Side-chain choices for a minibinder against Sphingopyxis aspartate-semialdehyde dehydrogenase

A surface made largely of loops, with aspartates, serines and exposed backbone scattered among a few hydrophobic residues, is already well served by water. A binder has to make up for the water it displaces. That was the problem at this site on aspartate-semialdehyde dehydrogenase from Sphingopyxis, the target of an 89-residue helical minibinder.

Target sequence: MLKVAAAAILLLLGACSSPSSAPGTEPAQKTSQPAPVVPDATPSKPSPPKPAPAVLLSPGGLVAAGQLLRFGIPRAEIEDAIGAAQGAATERGSSSECGAGTVDYTRYKDGLQLTFQDGKFAGWTINAAASPLRTAKGIGIGSTRQELDAAFADLTVEDSSLGLLFSSGDLTGLLDIDGIEGLVTDIWAGTVCLID

Starting binder: MDREEIKRALRRLMEENEFDREPAEEYVRIARSYGDDLEEETLLLRELRERAASGDPEEMARYRLMLAFIKQNFLSYRGFFRLLEEVLR

Folding the sequences together gives this model.
């Protein structure tokens, strides 16, 4: 018996504070550390550092390694960057049922799917029921409508043949129910091939 | 995953989550009361969403399971109801 909403709530024990810290690391601070003769070795127990750079979702493309990879760039360019950040592609294919012609796609872990038209990056979606991938404001699968409202002042929500559709600029997705406790079940940007 | 595998997965999901025959038959009846065009599909989904929000936690859980299953298996809503009808036979 899985409670999806519960999972999301568990993550927000503290008012979202966390997110911001995401700078993760201003690591920052590297400013020269001349000082220490003391062994820099306070080894934090060498855990290997950070994992590969995270991918952030964006209305205009994807962010990897701090760089916005916009729709319209060549397929090889975005695939190289996402492969470095998310690991090897798990699947590739094509669909011709999208109305706008043939769309090629590549999938990666965590449900990330890229779509391509004419050899160029055209869109992304999360094609899994759960995914840790988020926008810079922390929105992703499992976010509540309340969190969406707080993240995007221009959010709109309307009924559609796909379900309860939300949008903010070029970012689009679905909510499962109306009201502040509704949960994001789908999120995408750009040109994607949604089954309807 | 081929259609028979998806159908077995649906049967298993229903059994594991107490998505019993009667509520499943109700879903099929509701879906049959709407036509096939996009406007009718919008109204169908609104009705299902409203029923899920009516306060019965089991109805909400079934609705959310349906949405997750459709997404995980790349189905259309109409494809899901067709599979559901087949599992009920």
């Amino acid at each position: 018996m899985l409670k999806v909403a519960a999972a999301a709530i568990l993550l927000l024990l503290g008012a979202c504070s966390s997110p911001s810290s995401a700078p993760g690391t201003e690591p920052a601070q590297k400013t020269s550390q001349p000082a220490p003769v003391v062994p820099d070795a306070t080894p934090s127990k060498p855990s290997p550092p950070k994992p590969a750079p995270a991918v952030l979702l964006s209305p205009g493309g994807l962010v990897a390694a701090g760089q916005l990879l916009r729709f319209g760039i060549p397929r090889a360019e975005i695939e190289d960057a996402i492969g470095a950040a998310q690991g090897a592609a798990t699947e590739r294919g094509s669909s011709s049922e999208c109305g706008a012609g043939t769309v090629d796609y590549t999938r990666y872990k965590d449900g990330l799917q890229l779509t391509f038209q004419d050899g160029k990056f055209a869109g992304w979606t999360i094609n899994a029921a759960a995914s840790p991938l988020r926008t810079a404001k922390g929105i992703g699968i499992g976010s509540t409508r309340q969190e969406l409202d707080a993240a995007f002042a221009d959010l709109t929500v309307e009924d559609s043949s796909l379900g309860l559709l939300f949008s903010s600029g070029d970012l689009t997705g679905l909510l499962d129910i109306d009201g502040i406790e509704g949960l994001v079940t789908d999120i995408w940007a750009g040109t994607v091939c949604l089954i309807d | 995953m081929d259609r028979e595998e998806i159908k077995r997965a649906l049967r298993r999901l229903m059994e594991e989550n107490e998505f019993d025959r009667e509520p499943a038959e109700e879903y099929v009846r509701i879906a049959r009361s709407y036509g096939d065009d996009l406007e009718e599909e919008t109204l169908l989904l609104r009705e299902l969403r409203e029923r899920a929000a009516s306060g019965d936690p089991e109805e909400m859980a079934r609705y959310r399971l349906m949405l997750a299953f459709i997404k995980q298996n790349f189905l259309s809503y109409r494809g899901f109801f067709r599979l559901l009808e087949e599992v009920l036979r």

All structures and outcomes here came from computational prediction, so real binding may differ. Each step was made on the best design so far, called the working design, and compared with it. Substitutions were always in the binder.

Step 1. K71Y replaced a helix 4 lysine that formed a salt bridge with target D186, hydrogen bonded to the backbone of I126 and T185, and lay against N127 and A128. The variant scored below the start and was dropped. It could not be placed reliably on the target, so the lost charge was only a plausible explanation.

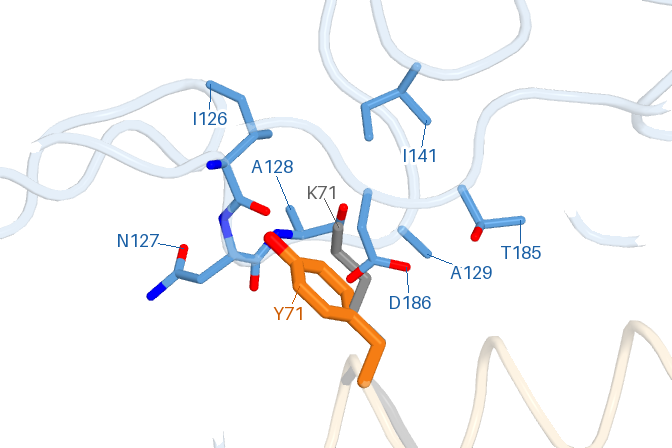
K71Y laid onto the earlier pose near target I126, N127, T185 and D186, with the old side chain gray, the new one orange and target residues blue. Throughout, dashed lines are the polar contacts of just the one model drawn; a bond that most other predictions lack is treated as absent in the text.

Step 2. I6R/K71R changed the same lysine along with a helix 1 isoleucine that had no consistent target contact. The pair was predicted to bind more tightly and became the working design. R71 lay against target N127, A128, T185 and D186 and kept the T185 backbone hydrogen bond, while R6 grazed target D196. Binder F74 gained packing and a backbone hydrogen bond with D196, and binder E41 no longer sat close to that like charge. Added positive charge may have suited this acidic surface, but neither substitution was tested alone.

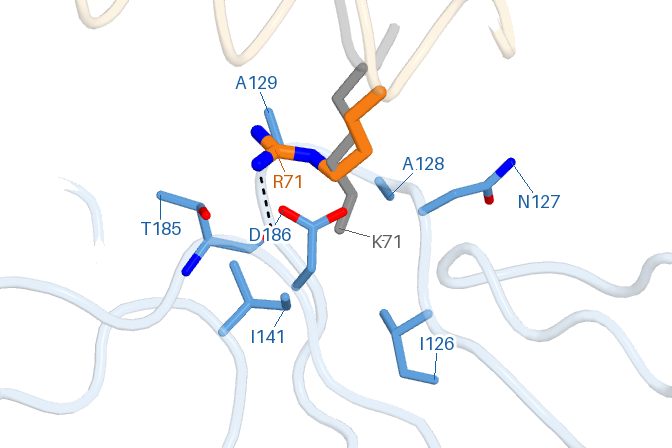
K71R beside target N127, A128, T185 and D186.

Step 3. L38D put an acid in place of a helix 3 leucine resting on target S161. It scored above the working design and was kept. D38 rested on the same serine, so the contacts did not explain the gain, though a small polar group may suit that neighbor better.

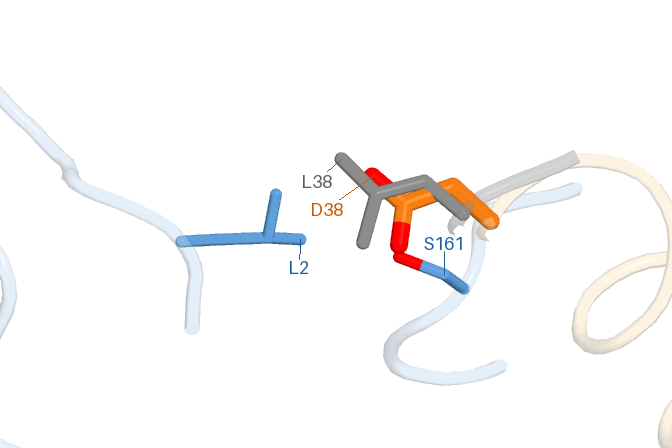
L38D with target L2 and S161.

Step 4. Y63F removed the hydroxyl from a helix 4 tyrosine that touched target D176 and hydrogen bonded to its backbone. Predicted binding was weaker, and tyrosine stayed. F63 only brushed D176 and I177, suggesting that the hydrogen bond had also held the ring against the loop.

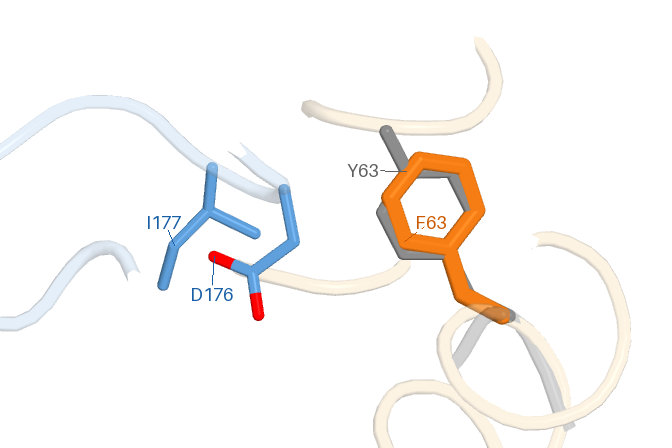
Y63F near target D176 and I177, with the old binder laid onto the new pose.

Step 5. R49V shortened a helix 3 arginine that formed salt bridges with target D159 and D178 and lay along L164, D176 and I177. This scored far below the working design. No dependable binding geometry emerged, probably because valine had neither the reach nor the charge to link those acids.

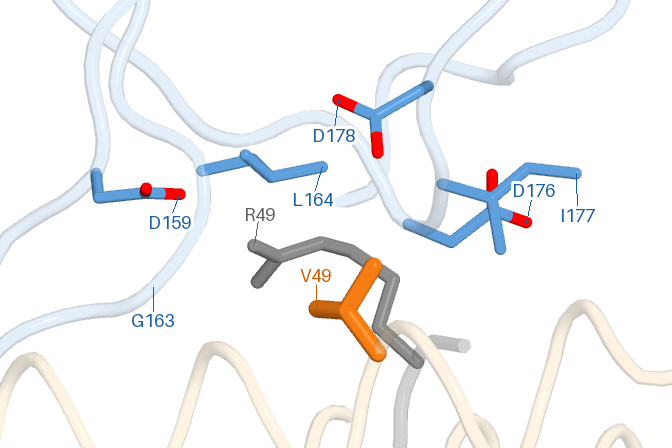
R49V among target D159, L164, D176, I177 and D178.

Step 6. L67F/F74G altered a helix 4 leucine touching target D176 and a loop phenylalanine that contacted target R107, N127, I195 and D196. The pair was predicted to bind much more weakly and was discarded. F67 met target L174 and T185 instead, while G74 retained only the backbone hydrogen bond to D196. Losing the ring's packing was a likely cost, although the effect of L67F could not be separated out.

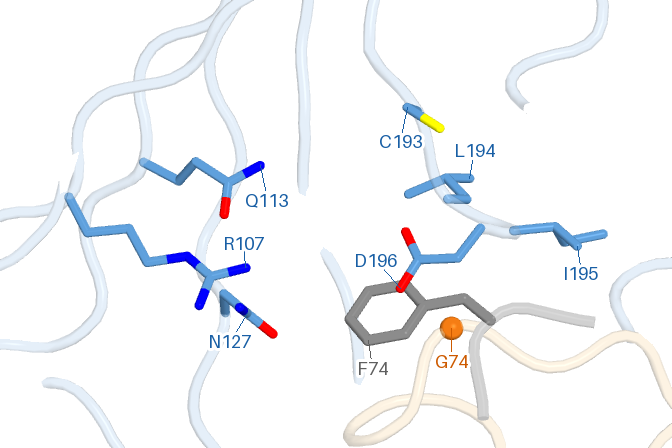
F74G with target R107, N127, I195 and D196.

Step 7. R49F exchanged the arginine between target D159 and D178 for an aromatic ring. The result fell far below the working design. The complex was too uncertain to interpret, but hydrophobic bulk apparently could not stand in for the salt bridges.

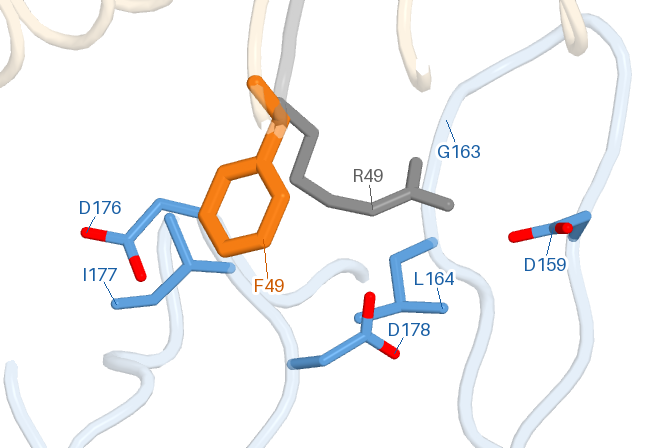
R49F laid onto the earlier pose near target D159, L164 and D178.

Step 8. R71E reversed the charge of an arginine that, in the working design, now formed a salt bridge with target D186. Much weaker binding was predicted, so arginine stayed. There was no trustworthy pose, though repulsion between the glutamate and D186 would be a reasonable cause.

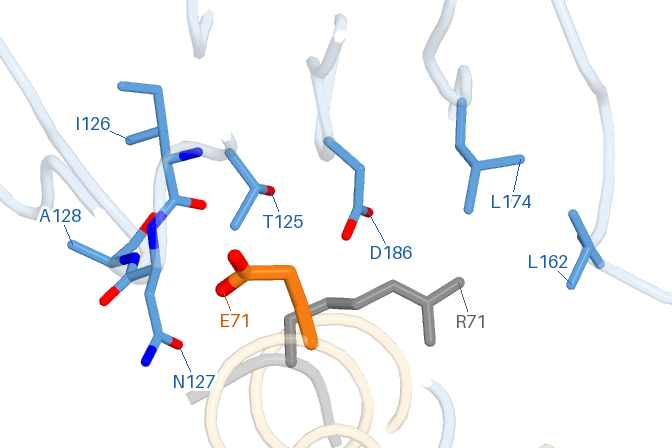
R71E near target N127, A128 and D186.

Step 9. D38T/Y77F changed the aspartate on target S161 and a helix 5 tyrosine that touched target L162 and hydrogen bonded to its backbone. The variant scored below the working design and was set aside. T38 made only glancing contact with S161, and F77 stayed on L162 without the hydrogen bond. Binder T42 also lost its bond to the target S160 backbone. Either substitution could have been responsible.

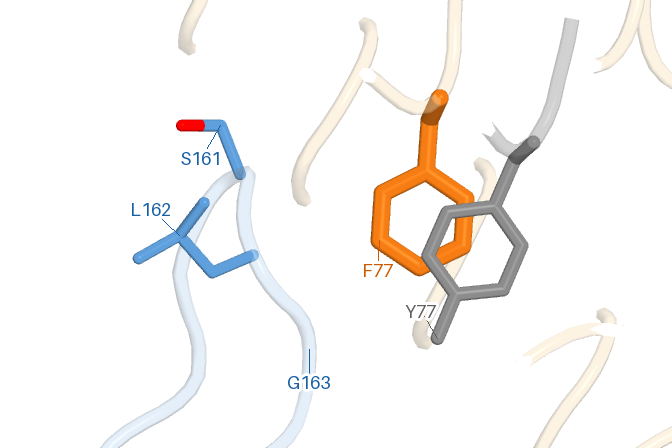
Y77F beside target S161, L162 and G163.

Step 10. R49W placed tryptophan where arginine paired with target D159 and D178. It was predicted to bind far more weakly and was not kept. No reliable placement was found, and presumably even a large ring with a hydrogen bond donor could not make up for the positive charge.

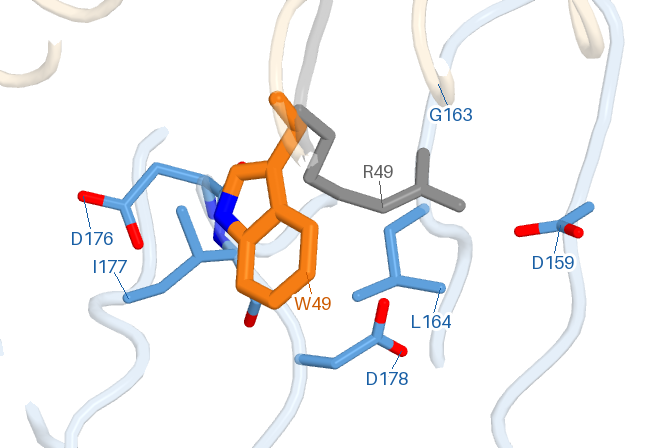
R49W laid onto the earlier pose near target D159, I177 and D178.

Step 11. R49H/R71N replaced both the arginine facing target D159 and D178 and the one facing target D186. The pair scored far below the working design. Its pose was unresolved. These shorter, largely neutral side chains probably could not sustain the ion pairs, but the loss could not be divided between them.

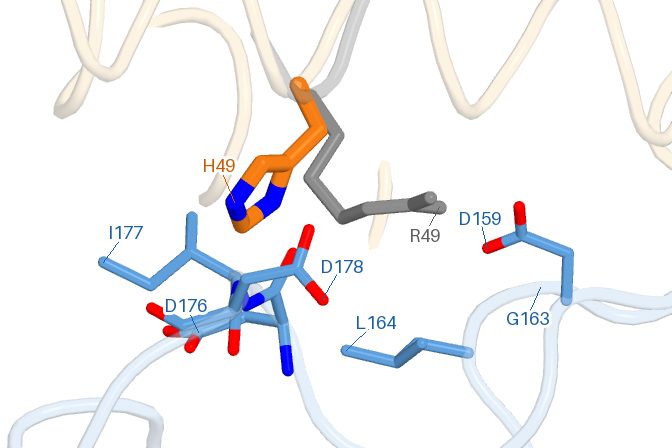
R49H laid onto the earlier pose beside target D159, D176 and D178.

Step 12. T42Y enlarged a helix 3 threonine that sat against target D159 and S160 and hydrogen bonded to the backbone of S160 and S161. Predicted binding weakened sharply, and threonine stayed. The variant had no credible docked position, perhaps because tyrosine was too long for such a close approach to the loop.

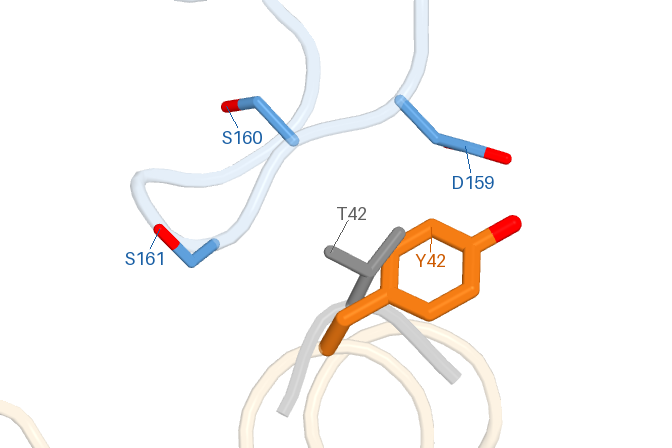
T42Y with target D159, S160 and S161.

Step 13. R71F swapped the arginine paired with target D186 for a nonpolar ring. It scored far below the working design. F71 settled on target L174 and W188 and the binder shifted, losing the contact of its D38 and hydrogen bonds from its T42 and Y63. New contacts through binder Q72 and F74 apparently did not repay these losses and the missing salt bridge.

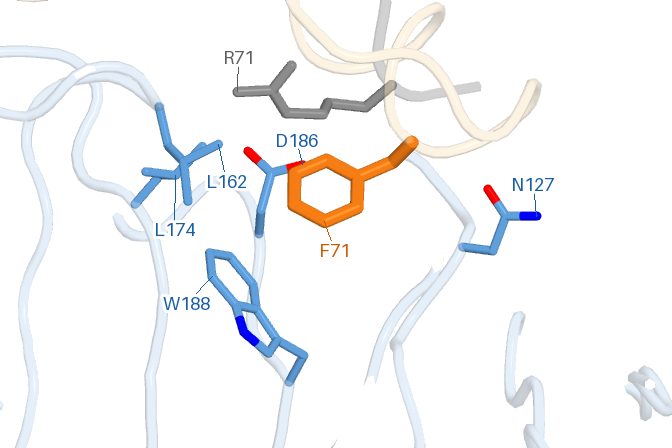
R71F among target L174, D186 and W188.

Step 14. F74P replaced the loop residue that lay across target R107, N127, I195 and D196 and shared a backbone hydrogen bond with D196. The variant was predicted to bind much more weakly and was dropped. P74 merely rested on D196. Proline lacks both a broad aromatic face and a backbone NH, which could account for the lost packing and hydrogen bond.

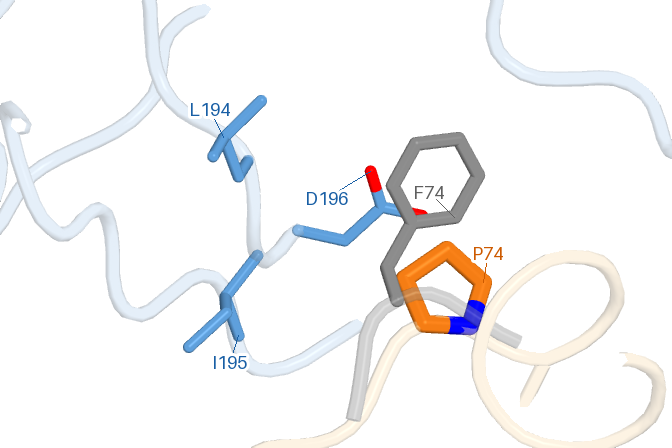
F74P near target L194, I195 and D196, with the old binder laid onto the new pose.

Step 15. L45T changed a helix 3 leucine that only skimmed the target loop from S160 to G163. It scored far above the working design and was carried forward. T45 hydrogen bonded to the S160 backbone and fitted against G163, while binder T42 gave up its bond to S160 and binder Y77 its bond to L162. A short side chain with a hydroxyl seemed to match this exposed backbone well enough to outweigh those losses.

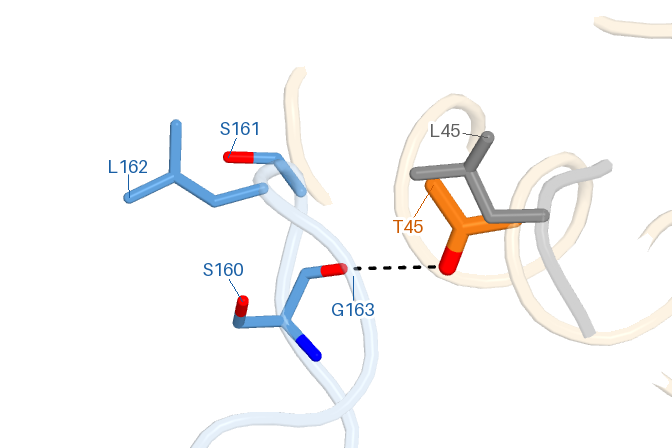
L45T along target S160, S161, L162 and G163.

Step 16. L75K put a charge on a loop position where leucine lightly touched target L194 and I195. Binding was predicted to be far weaker, so leucine stayed. K75 made no lasting target contact. So small a change in contacts did not explain so large a drop, although leucine may have helped shape the binder's loop.

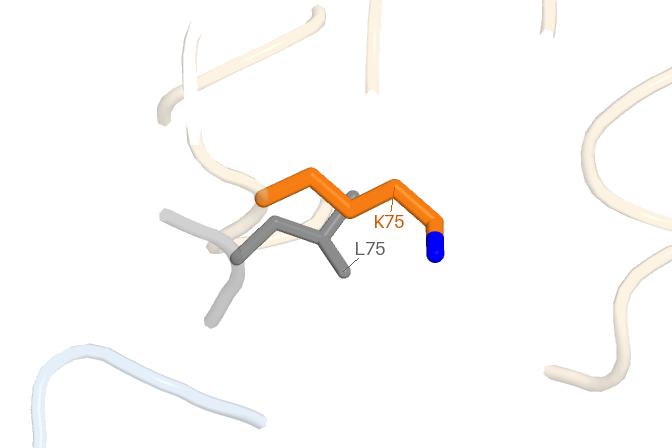
L75K, with no target residue close enough to be drawn.

Step 17. E58D/R71M changed a helix 4 glutamate without stable target contacts and the arginine that touched target N127 and paired with D186. The variant landed far below the working design. D58 remained out of contact, while M71 lay against target T125, N127, D186 and W188. The binder shifted, its R6 gaining a salt bridge with target E97, its Y63 losing the hydrogen bond to target D176 and its L67 leaving that residue. The resemblance to R71F pointed to the lost charge, though E58D was not tested separately.

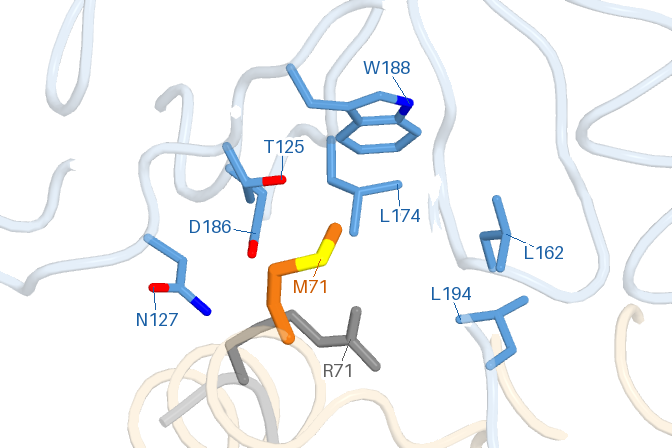
R71M among target T125, N127, D186 and W188.

Step 18. T45Y replaced the threonine that bonded to the target S160 backbone and touched G163. It was predicted to bind much more weakly and was rejected. Y45 lay on target G163 and L164 and hydrogen bonded to the backbone of L175 and D176. Reaching these other partners apparently did not replace threonine's close fit at S160.

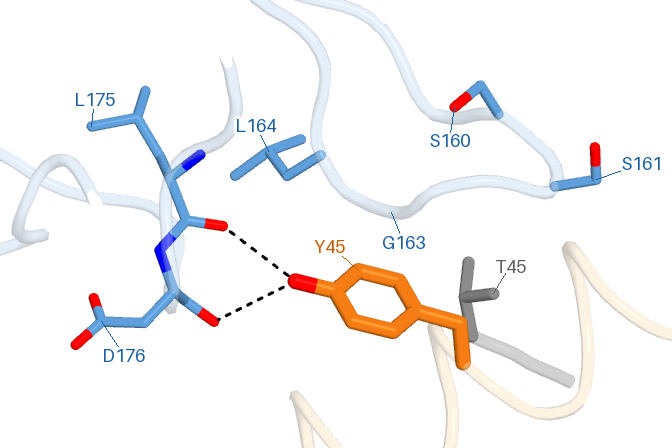
T45Y with target S160, G163, L164, L175 and D176.

The best design of the series came from step 15. It carried I6R/L38D/L45T/K71R and scored far above the start, with a confidently predicted interface.

Final binder: MDREERKRALRRLMEENEFDREPAEEYVRIARSYGDDDEEETLLTRELRERAASGDPEEMARYRLMLAFIRQNFLSYRGFFRLLEEVLR

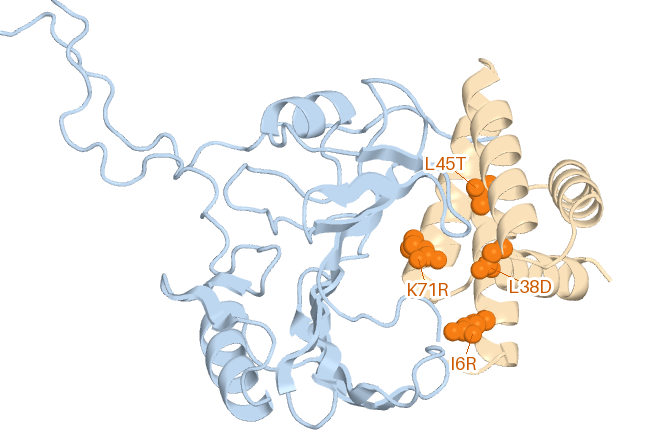
The whole final complex, with the target pale blue, the binder pale orange and the side chains of I6R/L38D/L45T/K71R as orange spheres.

For this target, the predictions favored long, positively charged side chains facing the aspartates: binder R49 between target D159 and D178, and binder R71 at target D186. Lysine also served at 71, and arginine's advantage was seen only together with I6R. Along the target's S160 to G163 loop, they favored small polar residues on helix 3, with T42 and T45 bonding to backbone and D38 beside S161. Aromatic residues suited other places, with binder Y63 offering its hydroxyl to the target D176 backbone and binder F74 covering the target's C-terminal residues, next to a leucine at binder position 75.

By the same predictions, the things to avoid in the binder were neutral side chains at 49, neutral or acidic ones at 71, bulky rings at 42 or 45, loss of the hydroxyl at 63 or the aromatic ring at 74, and lysine at 75.